Antibody Fv edits against a DUF2147 domain-containing protein from Roseobacteraceae

Target: MRSIVLACVFGLWASAPAYAKDSIVGVWQTEPDRKELTSHIEVAPCGAGYCGRVLRAFDPTGAEVTTRNIGRMLFWDMKPQDNGTFGGGAAYVPILNVTTSNVALTLSGERLEVKGRVGLMRGTQVWTRLR

Starting Fv, numbered sequentially along each chain: VH: EVQLVESGGGLIQPGGSLRLSCAASGLTSNSLLNSWVRQAPGKGLEWVSVIFANGATLYADSVKGRFTISRDNSKNTLYLQMNSLRAEDTAVYYCARRQNFSESWGQGTLVTVSS VL: DIQMTQSPSSLSASVGDRVTITCQASQDIDDALNWYQQKPGKAPKLLIYDASTLYTGVPSRFSGSGSGTDFTFTISSLQPEDIATYYCQQFDFTTMTFGQGTRLEIK

This is the structural model for those sequences.
């Protein structure tokens, strides 16, 4: 076979184009919420940090649904911290309808732990990388 | 300072309905969540239902489909509509409200479900 | 659902004693744990949130520690007014589960 076909074929098949690196950038799937909806969150650089925005939402059957949160910025200004997490930014907590600066992200392989606190309340989710 | 007062408890036959109310006085600021917690005589605490600031609700399996939590923010009042009551629903029902850095409980209202 | 198991179910202690109550979660809940005190005929009262943070106005003899699955509540020097039933509660945005309670009495 021609060398070009071998290199292209195996390069295309052997290397996933959206490898998860040591970065939180990507698209992440949330845990189901209280209405059993899941969301896809895009995490990307914004300003001096990283932002997360709701792209799409799905019901328990996997059908795409429209919610008031589509397009909403969930967190912003998240920056690398000395302890290996991302913080120093803020997050909007839809279920509580408030913004908090007490939010941290922890990357571990294909998983992103999202931890938030609002006063006496706290919540933790683990998101799974989609790309 | 938020003060909570439950009302609407009483004696009811199995299969009956009651609506509990929890009136809040004092500050009118938004709560993060409002909940109902019950305690059967001589037993421990059992959460019943919660309504979050965005209107989302959650129910314990034992009451799901029979109880409905709701609120009227203009009256600062939380409700629990209880239908198809059973003897095991007999309890003191507390309402609770959580703000950012405070938590308030009412004094409780007794519901007795008995023939 | 998360199960919360308290130990002991009841205990008696003397005024001035150090009292310890434990709570075990069926899965890792990080520090999402509250401790409540309930006196007979009264509503529960929050003492500790986030496993170890004292709620406003709670005396410093009360403390909490732990994370993950194993948690401890301590009264450093028992007072007569501490007679109550104590509950741990797992509480976050998804679940709200009480332990079965620990009845504390004075000898």
């Amino acid at each position: 076979m021609r060398s070009i076909v071998l290199a292209c074929v195996f390069g295309l098949w052997a290397s996933a184009p959206a490898y998860a690196k040591d970065s939180i950038v990507g698209v992440w799937q949330t845990e189901p919420d209280r209405k059993e909806l899941t969301s896809h969150i895009e995490v990307a650089p914004c300003g001096a940090g990283y932002c997360g925005r709701v792209l799409r939402a799905f019901d328990p059957t996997g059908a795409e649904v429209t919610t008031r949160n589509i397009g909403r910025m969930l967190f912003w200004d998240m920056k690398p911290q000395d302890n290996g997490t991302f913080g120093g930014g803020a997050a909007y907590v839809p279920i509580l309808n408030v913004t908090t600066s007490n939010v941290a992200l922890t990357l571990s392989g294909e998983r992103l732990e999202v931890k938030g606190r609002v006063g006496l309340m706290r919540g933790t989710q683990v998101w799974t990388r989609l790309r | 300072e938020v003060q909570l007062v439950e009302s609407g408890g009483g004696l009811i036959q199995p299969g009956g309905s009651l609506r509990l109310s929890c009136a809040a006085s004092g500050l009118t600021s938004n709560s993060l969540l409002n909940s109902w917690v019950r305690q059967a005589p001589g037993k421990g605490l059992e959460w019943v239902s919660v309504i979050f600031a965005n209107g989302a609700t959650l129910y314990a399996d034992s009451v799901k489909g029979r109880f409905t939590i709701s609120r009227d923010n203009s009256k600062n009042t939380l409700y629990l509509q209880m239908n198809s009551l059973r003897a095991e629903d007999t309890a003191v029902y507390y309402c609770a409200r959580r703000q950012n850095f405070s938590e308030s409980w009412g004094q409780g209202t007794l519901v007795t479900v008995s023939s | 659902d998360i199960q919360m198991t308290q130990s002991p179910s009841s205990l008696s202690a003397s005024v001035g004693d150090r009292v310890t109550i434990t709570c075990q979660a069926s899965q890792d809940i990080d520090d999402a744990l509250n401790w409540y005190q309930q006196k007979p005929g009264k509503a529960p009262k929050l003492l500790i949130y986030d496993a170890s943070t004292l709620y406003t106005g709670v005396p410093s003899r009360f403390s909490g520690s732990g994370s993950g699955t194993d948690f401890t509540f301590t009264i450093s020097s028992l007072q007569p007014e501490d007679i109550a039933t104590y509950y741990c509660q797992q509480f976050d945005f998804t679940t709200m589960t009480f332990g079965q309670g620990t009845r504390l009495e004075i000898k």

All structures here are computed, and whether an edit strengthens, weakens or preserves binding is likewise a prediction, not a measurement.

1. VH p.Leu32Ile is predicted to be deleterious, so the starting design remains the current lead. In CDR-H1, leucine lies against target Leu96 and Val118, while isoleucine keeps Leu96 and trades Val118 for Met121. Both sets of contacts are hydrophobic, so the swap explains little. Isoleucine branches closer to the backbone and may simply fit less comfortably.

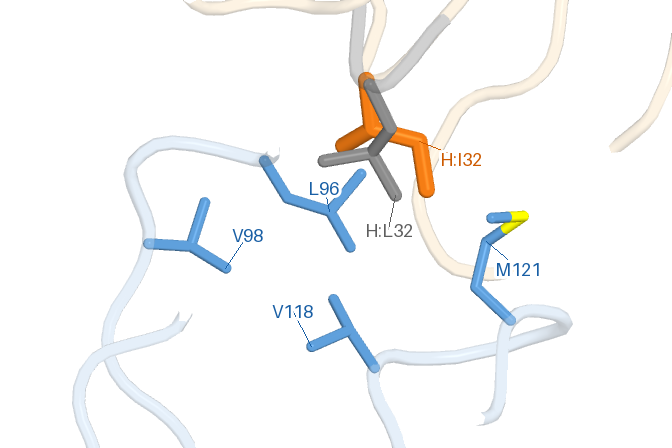
VH p.Leu32Ile near target Leu96, Val98, Val118 and Met121, with the old side chain in gray, the new one in orange and the target's residues in blue. The close-ups each come from a single predicted structure, whose polar contacts are dashed; only those that persist from model to model count as bonds in the text.

2. VH p.Phe52Tyr/VL p.Tyr49Lys is expected to be a weaker binder and is set aside. In the current lead, VH Phe52 of CDR-H2 rests on target Ile95, and the framework residue VL Tyr49 rests on target Leu120. The candidate cannot be placed reliably on the target, so its contacts are unknown. Putting a charge where a ring meets a leucine looks the more disruptive edit, but this pair cannot settle that.

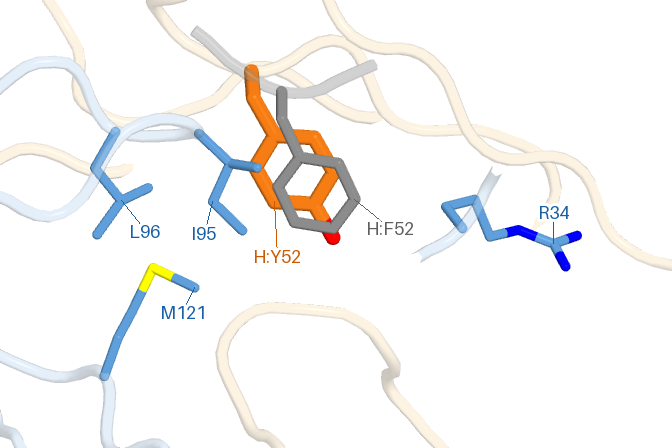
VH p.Phe52Tyr with target Arg34, Ile95, Leu96 and Met121.

3. VL p.Thr53Lys is computed to be favorable and becomes the current lead. The CDR-L2 threonine has no consistent partner, and the lysine sits near target Arg117, where like charges should repel. That contact does not explain the gain. Changes elsewhere might: VH Asn100 adds a hydrogen bond to the backbone of target Gly119, and VL Asp31 adds a salt bridge to Arg117, although VH Leu32 loses target Val118.

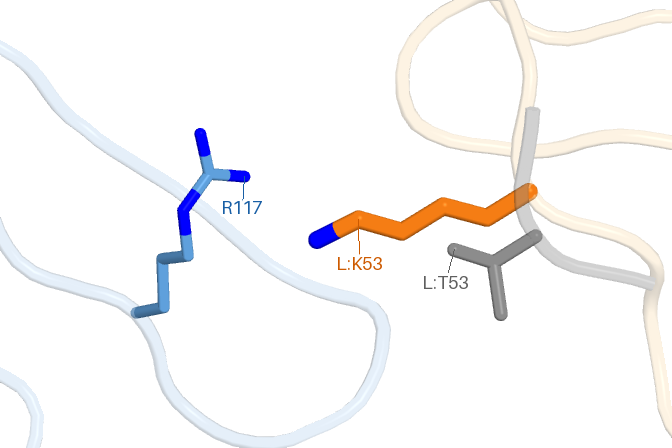
VL p.Thr53Lys beside target Arg117.

4. VH p.Leu32Lys is predicted to be deleterious, and leucine stays. Leucine now touches target Leu96 and Met121, whereas lysine reaches only Met121. The hydrogen bond from VH Asn100 to target Gly119 also disappears. A charged tip probably suits this greasy patch poorly, though the isoleucine result suggests that shape matters too.

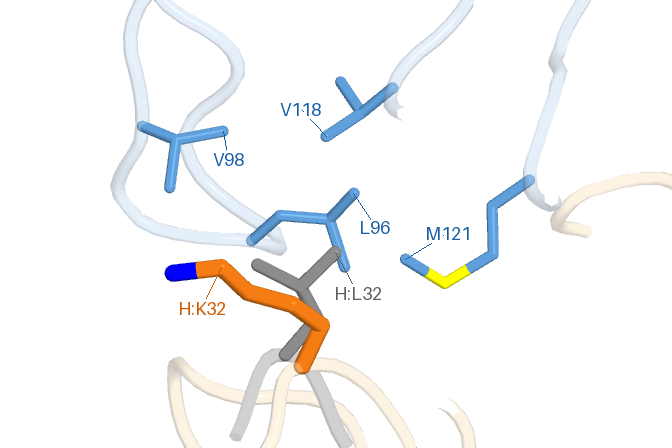
VH p.Leu32Lys with target Leu96, Val98, Val118 and Met121.

5. With VL p.Tyr49Thr, the candidate is expected to be a much weaker binder and is dropped. Tyrosine covers target Leu120, but with threonine the model finds no dependable binding arrangement. A short, polar side chain presumably cannot replace the broad face of the ring. As a single edit, this shows how much a framework position can matter to the prediction.

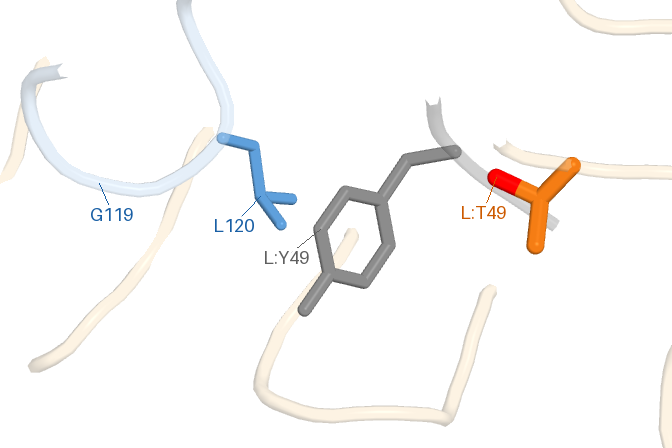
VL p.Tyr49Thr near target Gly119 and Leu120.

6. VL p.Tyr49Asn/p.Lys53Tyr is computed to be strongly unfavorable, leaving the current lead unchanged. The edits remove both the ring against target Leu120 and the positive charge near target Arg117, and the resulting complex is too uncertain to interpret. Given candidate 5, losing VL Tyr49 could be enough, and a new tyrosine at VL 53 does not rescue the pair.

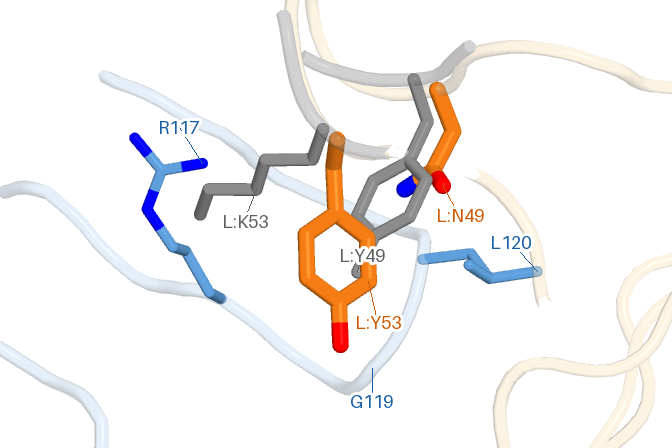
VL p.Tyr49Asn/p.Lys53Tyr overlaid on the earlier design's pose, with target Arg117, Gly119 and Leu120.

7. VH p.Phe52Tyr/p.Phe101Trp is predicted to be beneficial, and both edits carry forward. VH Tyr52 keeps the contact that phenylalanine makes with target Ile95. In CDR-H3, phenylalanine lies over target Gly119, and the larger tryptophan extends to Leu120 as well. Glycine leaves the backbone open to a flat ring, so wider coverage is a plausible reason, although neither edit is tested alone. Tyrosine being acceptable here also points toward VL Lys49 as the trouble in candidate 2.

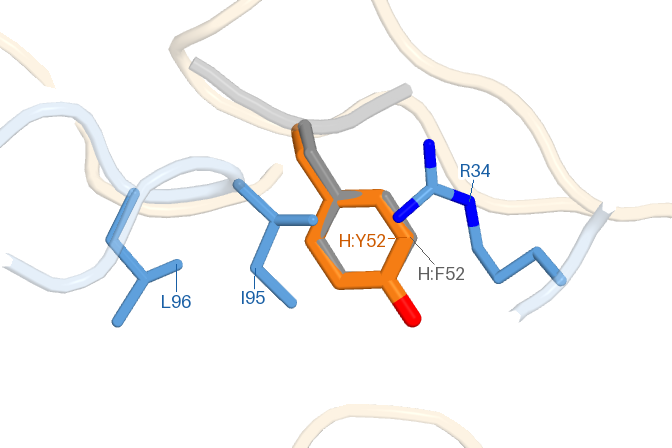
VH p.Phe52Tyr with target Arg34, Ile95 and Leu96.

8. VL p.Asp31Thr is expected to be a stronger binder and takes over as the current lead. The CDR-L1 aspartate has a salt bridge and a backbone hydrogen bond with target Arg122, which threonine only grazes. Those losses would suggest the opposite result. However, VL Asp50 gains close contact with target Arg117, and VL Phe93 with target Val118. With VL Asp30 and Asp50 still present, the removed charge may be dispensable.

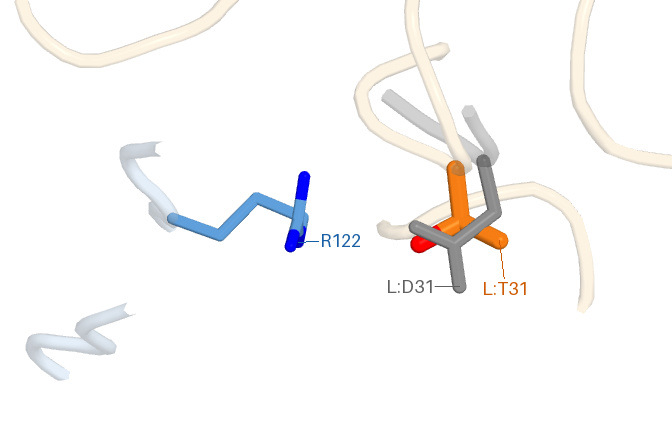
VL p.Asp31Thr beside target Arg122.

9. For VH p.Ala56Asp/VL p.Phe93Trp, the computed effect is favorable, and both edits are kept. In CDR-L3, phenylalanine already touches target Val93, Leu96, Val118, Met121, Arg122 and Gly123. Tryptophan retains these and the backbone hydrogen bond with Arg122, and adds Ile95, Gly116 and Arg117. In CDR-H2, alanine brushes target Arg34 and Ile95, and aspartate brushes only Ile95. The larger ring filling more of a mostly nonpolar site is the likelier explanation, but the pair does not isolate it.

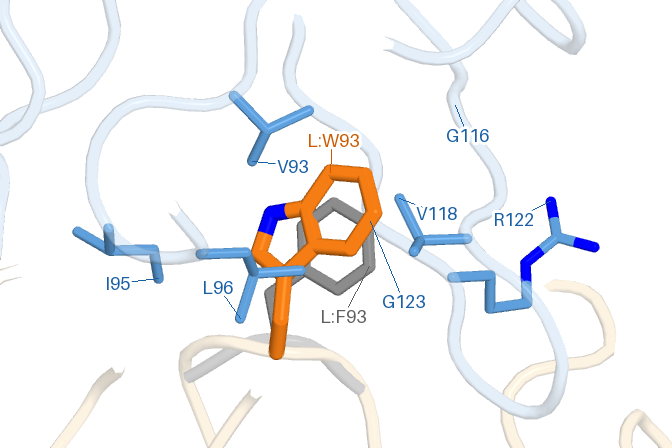
VL p.Phe93Trp among target Val93, Ile95, Leu96, Gly116, Val118, Arg122 and Gly123.

10. VH p.Gly55Glu is predicted to be neutral and is not carried forward. Neither glycine nor glutamate at this CDR-H2 position makes lasting contact with the target. An extra acid appears to offer little without a partner, even against a site rich in arginine and lysine.

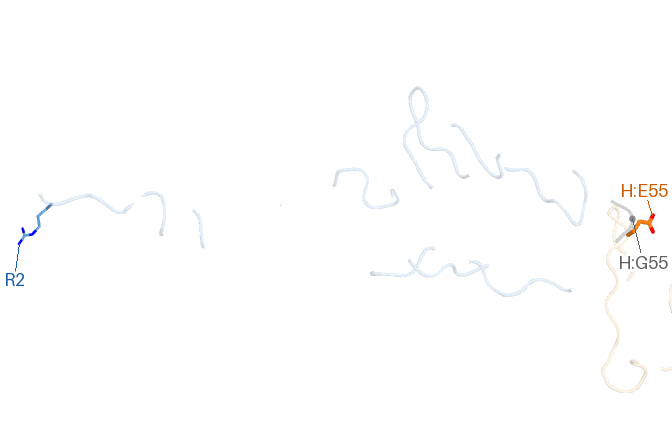
VH p.Gly55Glu with target Arg2.

11. VL p.Tyr49Ile/p.Asp50Pro is computed to be strongly unfavorable and is discarded. In the current lead, VL Tyr49 meets target Leu120, and VL Asp50 of CDR-L2 forms salt bridges with target Arg117 and Arg122. The candidate has no trustworthy placement. Isoleucine is hydrophobic but lacks a ring, while proline removes the charge and constrains the backbone, so either edit could be responsible.

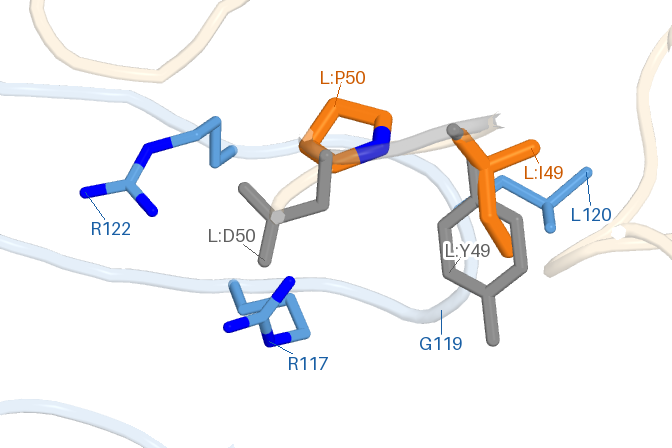
VL p.Tyr49Ile/p.Asp50Pro overlaid on the earlier design's pose, with target Arg117, Gly119, Leu120 and Arg122.

12. VH p.Leu33Met/VL p.Thr95Ser is expected to be a stronger binder and becomes the current lead. Methionine in CDR-H1 touches target Met121 just as leucine does, and neither threonine nor serine in CDR-L3 engages the target consistently. The differences lie elsewhere. VL Thr31 gains a backbone hydrogen bond to target Arg122, and VL Asp92 meets target Gly123 and hydrogen bonds to the Thr124 backbone, while VH Leu32 loses target Leu96. A subtle reseating of the loops may be at work, with no way to credit either edit.

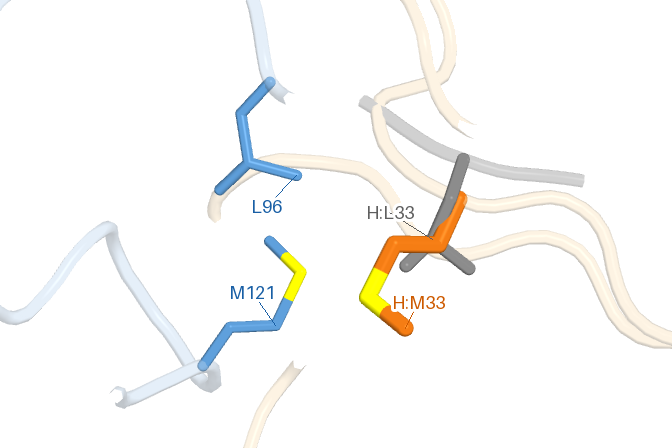
VH p.Leu33Met with target Leu96 and Met121.

13. VL p.Tyr49Phe/p.Trp93Tyr is predicted to be deleterious, so the current lead stands. VL Phe49 preserves the contact with target Leu120. VL Tyr93 hydrogen bonds to the backbone of target Gly116 and Arg117, where tryptophan lies flush, but gives up Ile95 and the backbone bond with Arg122. The contacts that VL Thr31 and Asp92 gain in candidate 12 vanish, while VH Leu32 picks up target Leu96 and VH Arg98 picks up target Leu120. The smaller ring at VL 93 seems the main cost, though the missing hydroxyl at VL 49 may contribute.

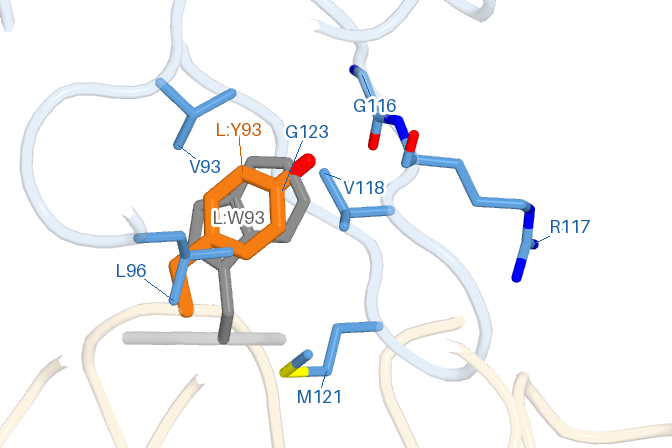
VL p.Trp93Tyr among target Val93, Leu96, Gly116, Arg117, Val118, Met121 and Gly123.

14. VH p.Asp56Gly/VL p.Phe91Leu is computed to be unfavorable and is not kept. In the current lead, VH Asp56 now forms salt bridges with target Lys35 and Arg68, whereas glycine only skims Arg34. In CDR-L3, leucine keeps phenylalanine's contact with target Met121, adding Leu120 and a backbone hydrogen bond with Arg122. VL Asp30 loses its salt bridges to target Lys115 and Arg122, and VH Leu58 leaves target Arg34. VL Asp28 picks up Lys115, and VH Leu32 and Arg98 reach target Leu96 and Leu120, respectively. The lost charge pairs plausibly outweigh these gains, though the two edits cannot be separated.

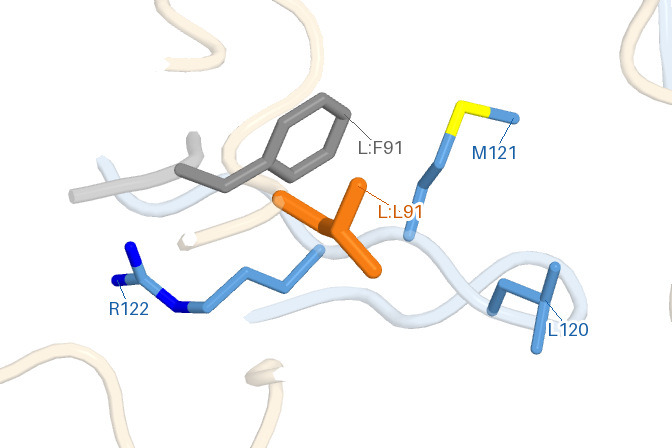
VL p.Phe91Leu with target Leu120, Met121 and Arg122.

Candidate 12 is the best design overall. It carries VH p.Leu33Met/p.Phe52Tyr/p.Ala56Asp/p.Phe101Trp and VL p.Asp31Thr/p.Thr53Lys/p.Phe93Trp/p.Thr95Ser. Its interface is modelled with confidence, and it is expected to be a much stronger binder than the start.

Final Fv: VH: EVQLVESGGGLIQPGGSLRLSCAASGLTSNSLMNSWVRQAPGKGLEWVSVIYANGDTLYADSVKGRFTISRDNSKNTLYLQMNSLRAEDTAVYYCARRQNWSESWGQGTLVTVSS VL: DIQMTQSPSSLSASVGDRVTITCQASQDIDTALNWYQQKPGKAPKLLIYDASKLYTGVPSRFSGSGSGTDFTFTISSLQPEDIATYYCQQFDWTSMTFGQGTRLEIK

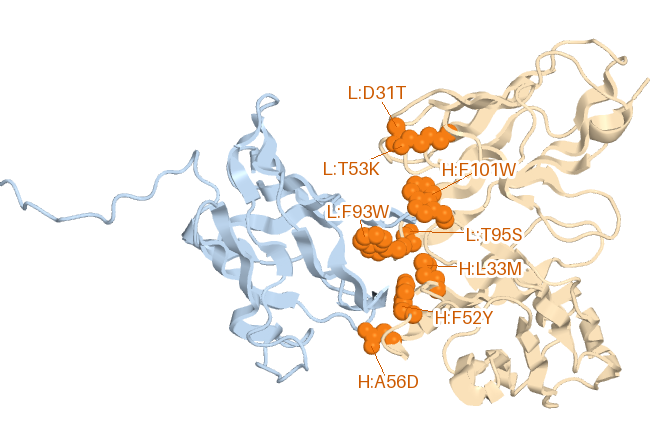
The whole final complex, with the target in pale blue, the binder in pale orange and side chains that differ from the start as orange spheres.

The predictions favor a binder that covers two nonpolar patches on this target, the helical turn at Pro94 to Leu96 and the stretch from Val118 to Met121. Tryptophan at VL 93 spans both. VH Trp101 and VL Tyr49 and Tyr55 gather around target Leu120, VH Leu32, VH Met33 and VL Phe91 meet target Met121, and VH Tyr52 rests on target Ile95. Backbone hydrogen bonds from VH Ala53, Asn54 and Asn100 and from VL Trp93 hold the loops against these patches.

Around the edge, the predictions favor acids with definite partners on the target: VL Asp30 with Lys115 and Arg122, VL Asp50 with Arg117 and Arg122, and VH Asp56 with Lys35 and Arg68. Charge alone is a poor guide, since threonine beats aspartate at VL 31, lysine beats threonine at VL 53, and glutamate adds nothing at VH 55.

The clearest thing to avoid is replacing VL Tyr49. Every candidate that does so is predicted to bind more weakly, and none without a ring there can be placed reliably. Isoleucine or lysine at VH 32 is also disfavored. On the less certain evidence of paired edits, so is shrinking VL Trp93 or removing the acids at VL 50 and VH 56.